The target was a HEAT repeat protein from the bacterial family Nocardiopsaceae, or possibly one domain of it, and the binder was a nanobody of 113 residues.

Target sequence: MRYEEPERFEREDLARAQMSGDAGEVCSVLIGLVFHDGDWKWLQDTCLGLMDHDAGEVRTCAVTGMGHIARMYGNIEKDVVTHALERMRMDSKTAGAAENALEDIHIFSS

Starting nanobody: QVQLQESGGGLVQPGGSLRLSCAASGTTVSRSGLGWYRQAPGKERELVASITIKGKTRYAESVEGRFTISRDNVKNTLYLQMNSLKPEDTAMYYCRDGRYESWGQGTQVTVSS

Computed backbone of the complex, before any changes:
């Protein structure tokens, strides 16, 4: 059993997915970008924006993506991100993902 | 199921060194965010060191400069090199894949004269 490499996407793919309104596609593209893009600040700000999305599925994957940024890179703007994640704990759709992301930040971020 | 097995602990004098090992199965150390934790008797378990998927390391202040976390992709093993050991480093040491709740049996490090 070998890892499958996450599908590679470009930032333009995320813009296109958001315009289409397909929450599953937005989440697939976002997670692929977290793995492959490399720019932790852009990824962080993108996830922060999507935490306000109307669809709960998109909010949940944005929260999950934030934890992945910490686990991948170790860099995040800790105060800003922690504040946003604490807000996401109040949303029943995202609460579990937010707790996981907060733990990743505790472990991996300075 | 991810399984992590700690080894390499022992009794050592102050100022000595040990290298702990964490053999992994069910996960790949090069693709995992991993950490070392320790728990002294009567104290809470604490994070000692972590390594991100991209290889960035972080250390508790109490061990920075003395301990080094690393991994060997060929052996699928995480390491903790512990130098300049102090009695305060006495604890049971555990490795963990970030978010997983299960803990192994750990490996005891005892620093005493």
């Amino acid at each position: 059993m070998r890892y499958e490499e996450p599908e590679r996407f470009e930032r333009e793919d995320l813009a296109r997915a958001q315009m289409s309104g397909d929450a599953g596609e937005v989440c697939s593209v976002l997670i692929g970008l977290v793995f492959h893009d490399g720019d932790w600040k852009w990824l962080q700000d993108t996830c922060l924006g999507l935490m306000d999305h109307d669809a709960g599925e998109v909010r949940t994957c944005a929260v999950t993506g934030m934890g992945h940024i910490a686990r991948m890179y170790g860099n995040i703007e800790k105060d800003v991100v922690t504040h946003a994640l604490e807000r996401m704990r109040m949303d029943s759709k995202t609460a579990g993902a937010a707790e996981n992301a907060l733990e990743d930040i505790h472990i991996f971020s300075s | 199921q991810v399984q992590l097995q700690e080894s390499g602990g022992g009794l050592v004098q102050p100022g000595g060194s040990l290298r702990l090992s964490c053999a992994a199965s069910g996960t790949t150390v090069s693709r995992s965010g991993l950490g070392w934790y320790r728990q002294a008797p009567g104290k809470e378990r604490e994070l000692v060191a972590s390594i991100t998927i991209k290889g960035k390391t972080r250390y508790a202040e109490s061990v920075e400069g003395r301990f080094t976390i690393s991994r060997d992709n060929v052996k699928n093993t995480l390491y903790l090199q512990m130098n300049s050991l102090k009695p305060e480093d006495t604890a049971m040491y555990y490795c963990r894949d970030g978010r997983y709740e299960s803990w192994g049996q750990g490996t005891q490090v005892t620093v005493s004269s």

The site comprised two stretches of the target, Ala70 to Lys78 and Glu103 to Ser110, each partly helix and partly loop, together with Phe35 and the N-terminus. The nanobody approached it with its three binding loops, CDR1, CDR2 and CDR3. Residues are numbered sequentially along each chain, not by an antibody convention. All structures and effects described here were predicted by a structural model and remain untested by experiment. Each variant was compared with the parent sequence, meaning the best design up to that point.

The first variant, Lys54Asn in CDR2, was predicted to diminish binding. Asparagine kept the main-chain hydrogen bond with the target's Met72 and added another bond to that residue's backbone, but lost the lysine's contact with Tyr73. The binder's Thr52 also lost Tyr73, and its Lys56 lost Gly74. The extra hydrogen bond apparently did not pay for the looser packing, and the mutation was set aside.

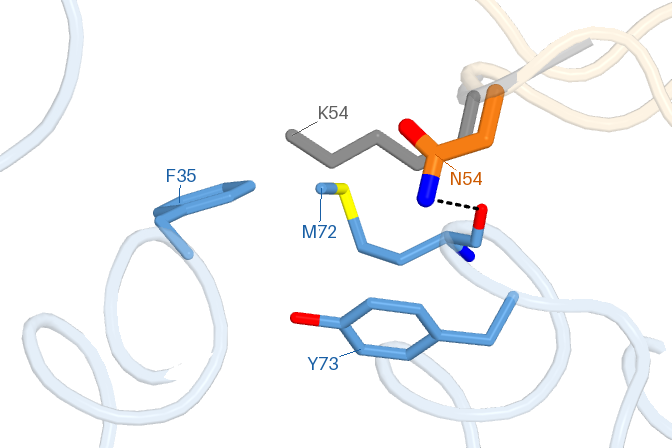
Lys54Asn beside the target's Met72 and Tyr73, with the old side chain in gray, the new one in orange and target residues in blue. Each close-up shows one of several predicted models, with close polar atoms joined by dashes; the text goes by what most predictions agree on, which may be fewer bonds.

Pairing Lys54Asn with Gly33Ala in CDR1 made the nanobody more likely to bind, by the model. Glycine had only grazed the target's Arg71 and Phe108, whereas the alanine methyl group rested against both. Asn54 now reached Tyr73 while keeping both bonds to Met72, although the binder's Ser50 lost its packing against Ile107. Since Lys54Asn alone had been unfavorable, the gain pointed to alanine, which probably filled a small gap. This double mutant became the parent sequence.

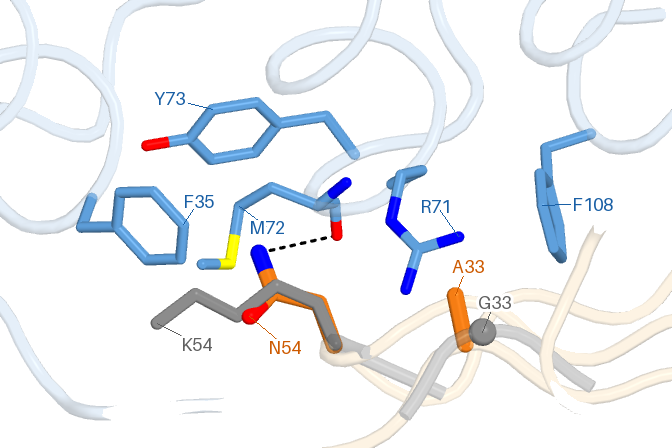
Gly33Ala and Lys54Asn with the target's Arg71, Met72, Tyr73 and Phe108.

Ala33Pro with Lys56Leu was predicted to diminish binding sharply, and the model could no longer place the nanobody reliably. In the parent sequence, Lys56 of CDR2 lay against the target's Gly74 and hydrogen-bonded to its backbone, which a leucine side chain cannot do. Proline, meanwhile, constrains the main chain and removes an amide hydrogen. Either mutation could have been responsible.

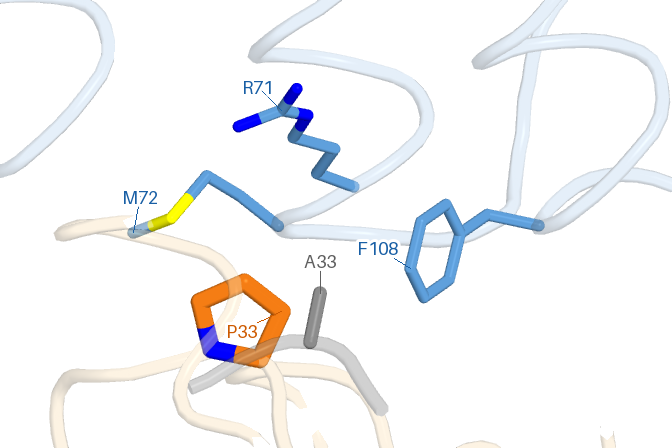
Ala33Pro near the target's Arg71, Met72 and Phe108.

A variant carrying Ile53Phe, Arg99Tyr and Tyr100Glu was far less likely to bind, by the model, and had no dependable pose. Ile53 in CDR2 had nestled against the target's Arg71 and Met72, where a phenyl ring may have been too bulky. In CDR3, the mutations removed Arg99's salt bridge to the target's Glu103 and the ring that Tyr100 had laid against Arg71.

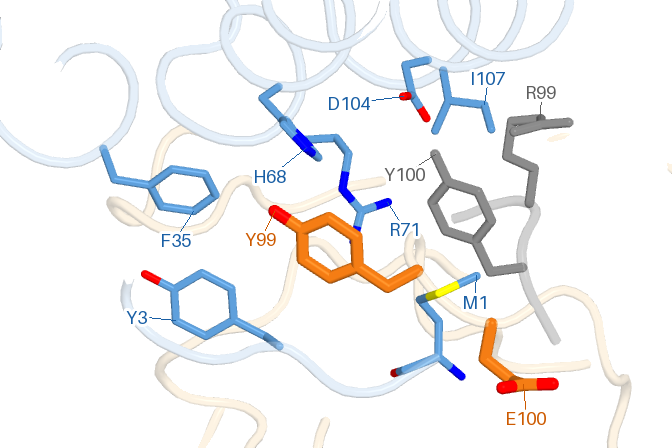
Arg99Tyr and Tyr100Glu laid onto the parent's pose, near the target's Tyr3, Arg71 and Asp104.

Predicted binding fell steeply with Ala33Trp, Ile53Gln and Asn54Val. No credible complex emerged, so the explanation rested on the old contacts. Tryptophan put the largest side chain where a methyl group had met the target's Arg71 and Phe108. Glutamine made a hydrophobic contact with Met72 more polar, and valine lacked asparagine's hydrogen-bonding side chain.

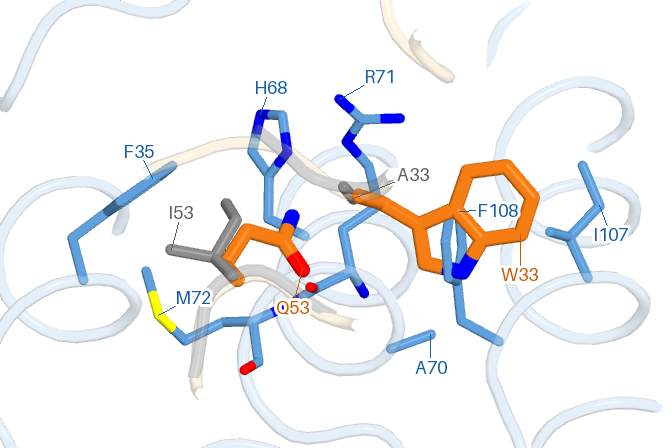
Ala33Trp and Ile53Gln superimposed on the parent's pose, with the target's Arg71, Met72 and Phe108.

The single mutation Ala33Asp was predicted to diminish binding greatly, leaving the nanobody without a well-defined position. An acid beside the target's Arg71 might seem a natural match, but alanine had also pressed against Phe108. Burying a carboxylate there would cost it its surrounding water, and the space probably suited a small nonpolar group better.

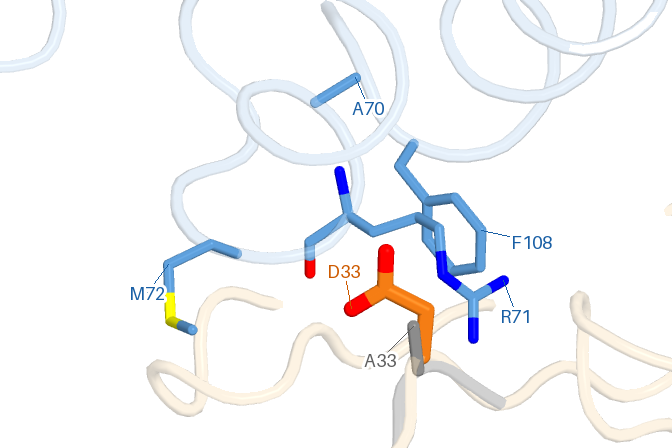
Ala33Asp placed in the parent's pose among the target's Ala70, Arg71, Met72 and Phe108.

Combining Ala33Asp with Lys56Tyr and Tyr100Asp also left the nanobody much less likely to bind, by the model, with no settled pose. The added mutations replaced side chains that had touched the target's Gly74 and Arg71, respectively. Because Ala33Asp had caused a large drop alone, this variant showed only that they did not rescue it.

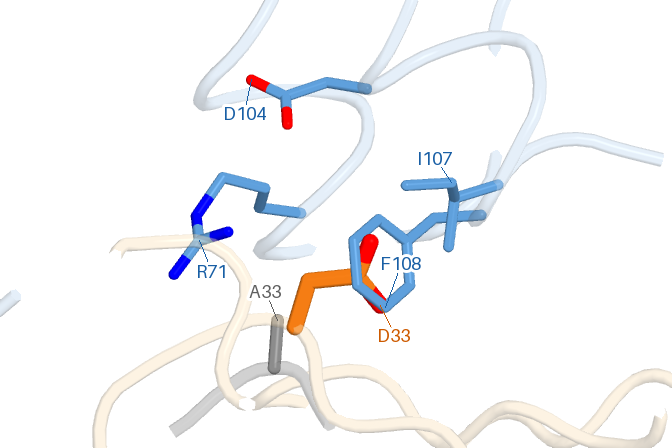
Ala33Asp overlaid on the parent's pose, with the target's Arg71, Ile107 and Phe108.

Thr52Ser, Asp97Trp and Arg99Ser together were predicted to diminish binding severely, and the placement became uncertain. Thr52 in CDR2 had touched the target's Arg71, Tyr73 and Phe108 while hydrogen-bonding to the Met72 backbone. Serine retained the hydroxyl but lacked the methyl group. The CDR3 mutations removed salt bridges from Asp97 to Arg71 and from Arg99 to Glu103, so no single loss could be blamed.

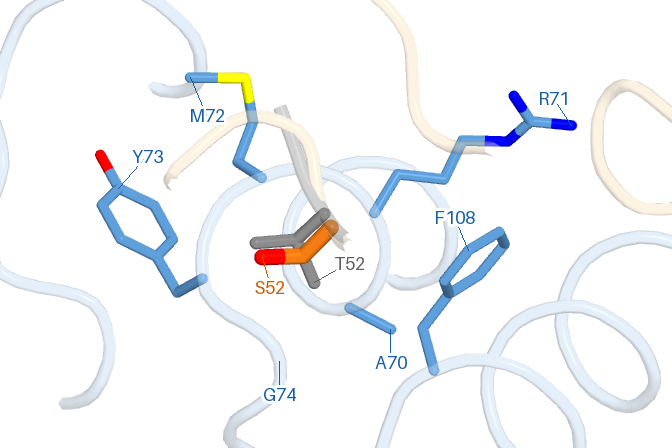
Thr52Ser with the target's Arg71, Met72, Tyr73 and Phe108.

Asp97Gly with Glu101Asp, both in CDR3, left predicted binding essentially unchanged. Gly97 exchanged the salt bridge with the target's Arg71 for a hydrogen bond from its own backbone, and position 101 made no lasting contact in either form. Elsewhere, the Ala33 backbone bonded to Arg71, and the binder's Arg99 and Tyr100 engaged the target's Glu99 and Asn100, respectively. The Asp97 salt bridge therefore seemed replaceable, but the parent sequence was retained.

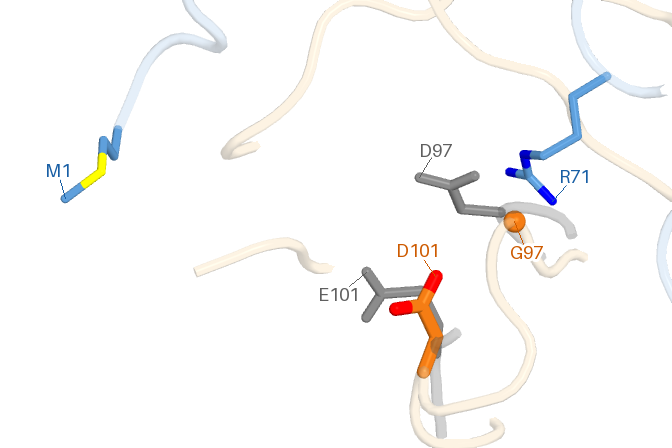
Asp97Gly and Glu101Asp with the target's Met1 and Arg71.

By the model, a nanobody bearing Thr52Leu, Arg58Leu and Tyr100Lys was far less likely to bind, and it found no convincing pose. Leucine side chains could reproduce neither Thr52's hydrogen bond to the target's Met72 nor those from Arg58, in CDR2, to the backbone of His106, Ile107 and Ser109. Lys100 may also have brought an unwelcome positive charge toward Arg71.

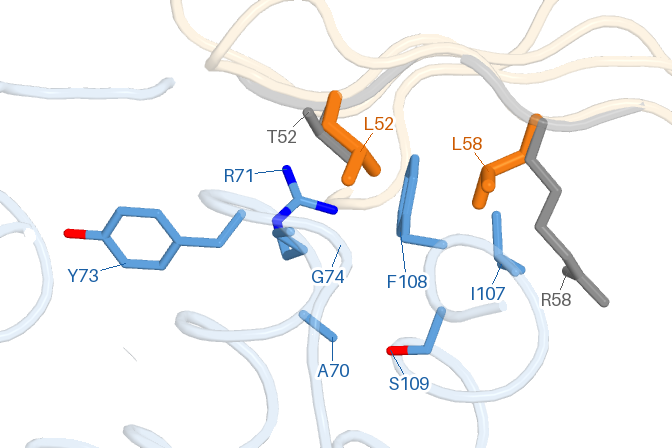
Thr52Leu and Arg58Leu laid onto the parent's pose, near the target's Arg71, Tyr73, Ile107 and Ser109.

A large loss of predicted binding followed Arg31Glu, Ala33Gly and Arg99Tyr. Arg31 in CDR1 had leaned on the target's Tyr3, Ala33 on Arg71 and Phe108, and Arg99 had paired with Glu103. Removing the previously helpful methyl group at position 33 was a plausible cause, although the simultaneous changes and the lack of a trustworthy pose left this unproven.

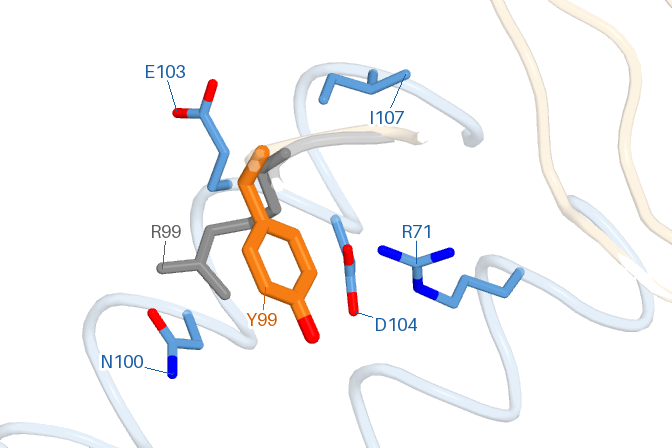
Arg99Tyr near the target's Asn100, Glu103 and Asp104.

Lys56Asp alone was predicted to diminish binding strongly. Lysine had lain along the target's Gly74 and bonded to its backbone, whereas aspartate merely brushed Tyr73. A short, negatively charged side chain cannot donate a hydrogen bond to a backbone carbonyl, so both reach and chemistry probably counted against it.

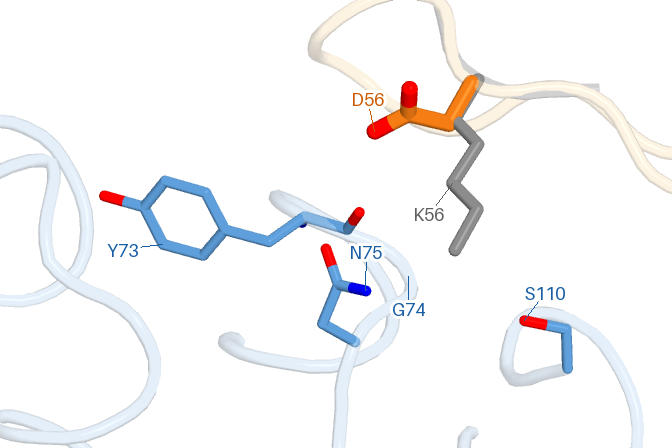
Lys56Asp beside the target's Tyr73, Gly74 and Asn75.

The mutation Arg58Lys was predicted to boost binding. Lysine kept the hydrogen bonds to the backbone of the target's His106 and Ser109 but lost the one to Ile107, and it sat near the like-charged Lys78. The binder's Ser50, however, regained its packing against Ile107. The slimmer side chain may have let this part of the interface close up, though the contacts did not fully explain the gain. This variant became the parent sequence.

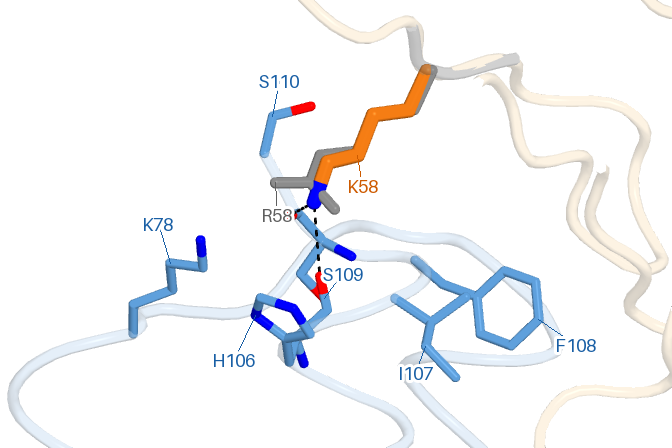
Arg58Lys with the target's Lys78, His106, Ile107 and Ser109.

With Ser30Gly, Gly98Val and Arg99Thr, the nanobody was much less likely to bind, by the model, and could not be positioned with confidence. Ser30 in CDR1 had made no stable contact, and Gly98 in CDR3 had only skimmed the target's Arg71 and Ile107. Threonine removed the salt bridge that Arg99 made with Asp104 in this parent sequence. The contacts did not identify a cause.

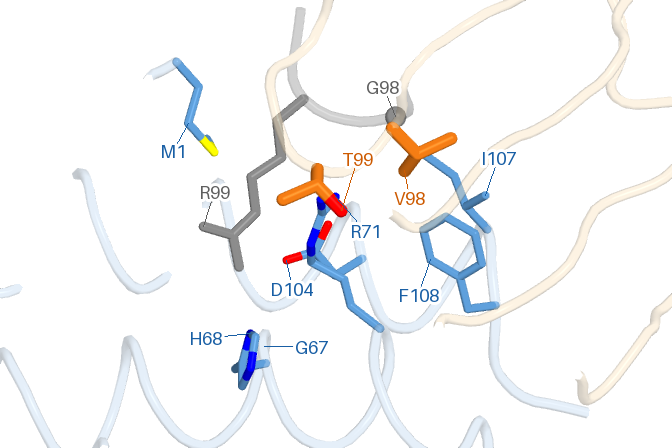
Gly98Val and Arg99Thr superimposed on the parent's pose, with the target's Arg71, Asp104, Ile107 and Phe108.

Ala33Met, Thr52Ile and Arg99Asp were together predicted to diminish binding drastically, and no reliable complex formed. Methionine may have crowded the space beside the target's Arg71 and Phe108, and isoleucine lacked threonine's hydroxyl for bonding to Met72. Aspartate put a negative charge where arginine had paired with the acidic Asp104.

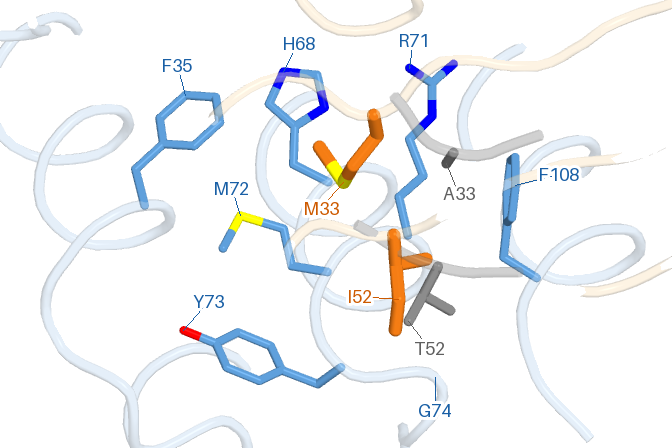
Ala33Met and Thr52Ile with the target's Arg71, Met72, Tyr73 and Phe108.

The combination of Arg31Glu, Gly98Val and Arg99Thr was predicted to boost binding. Valine settled against the target's Ile107 and Phe108, and the binder's Lys58 gained contact with Phe108. Three salt bridges disappeared: Arg31 to the target's Glu5, Arg99 to Asp104 and Asp97 to Arg71. Glu31 had no persistent partner, and Thr99 only grazed Tyr3 and Arg71.

Added hydrophobic packing may have outweighed those losses. Yet the same two CDR3 mutations had fared badly alongside Ser30Gly, so their effect seemed to depend on CDR1, in a way the contacts did not explain. All three mutations entered the parent sequence.

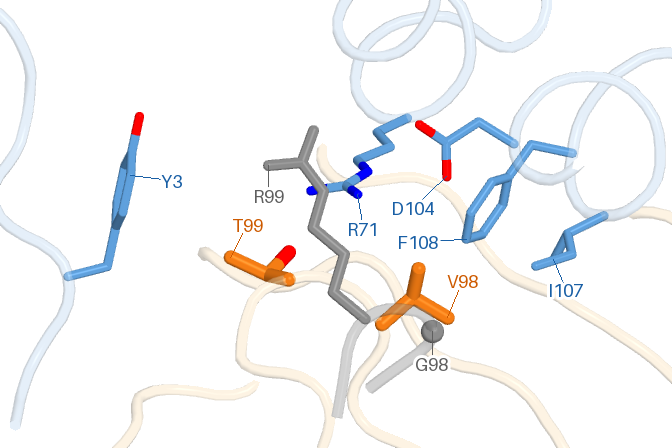
Gly98Val and Arg99Thr near the target's Arg71, Asp104, Ile107 and Phe108, with the old binder laid onto the new pose.

Ser50Asn with Val98Gly made binding far less likely, by the model, and left the pose unresolved. Ser50 in CDR2 had hydrogen-bonded to the backbone of the target's Ile107, and both replaced residues had touched Ile107 and Phe108. Asparagine may have been too large, while glycine gave up valine's packing, but their effects were not separated.

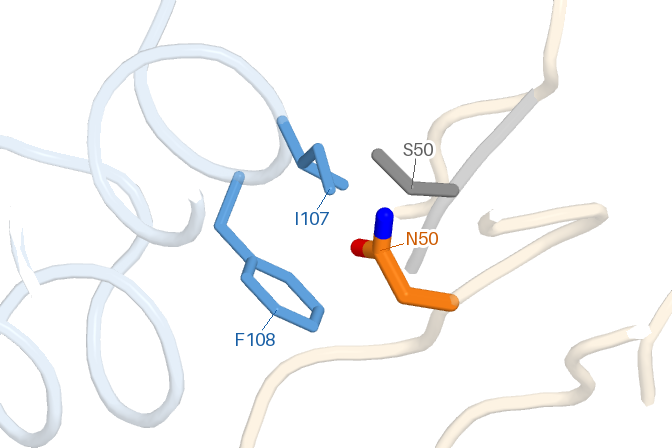
Ser50Asn beside the target's Ile107 and Phe108.

The best design thus carried Arg31Glu, Gly33Ala, Lys54Asn, Arg58Lys, Gly98Val and Arg99Thr. It had a confidently modelled interface and was predicted to be far more likely to bind than the starting nanobody.

Final nanobody: QVQLQESGGGLVQPGGSLRLSCAASGTTVSESALGWYRQAPGKERELVASITINGKTKYAESVEGRFTISRDNVKNTLYLQMNSLKPEDTAMYYCRDVTYESWGQGTQVTVSS

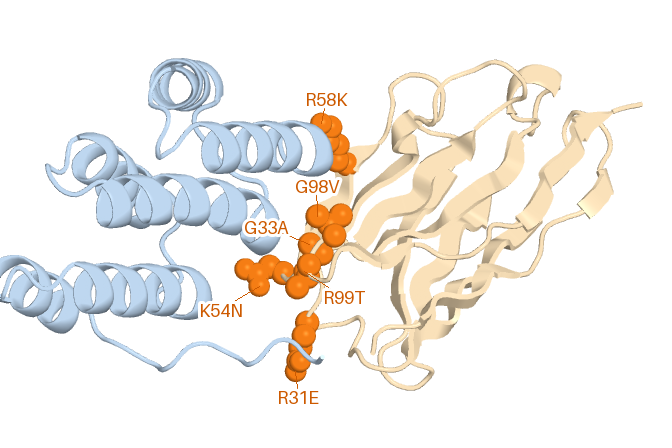
The final complex, with the target in pale blue, the binder in pale orange and the side chains that differ from the start as orange spheres.

Overall, the predictions favored close packing around the target's Arg71, Ile107 and Phe108. The binder supplied this with a small alanine at position 33 and hydrophobic side chains at Val98 and framework Leu47, alongside the compact hydroxyl-bearing Ser50 and Thr52. They also favored hydrogen bonds to the target's exposed backbone, with Thr52, Ile53 and Asn54 engaging Arg71 and Met72, and Ser50 and Lys58 engaging His106, Ile107 and Ser109. The long Lys56 lay against Gly74, Tyr100 met the N-terminus, and Arg96 paired with Glu103, although position 96 was never varied.

The clearest choices to avoid, by the model, were aspartates at binder positions 33 and 56. Bulkier residues at 33 and replacements for Ser50 or Thr52 also fared poorly, though only in combination with other mutations. Several salt bridges could be given up, suggesting that a snug fit and backbone hydrogen bonds mattered more at this site than the pairing of charges.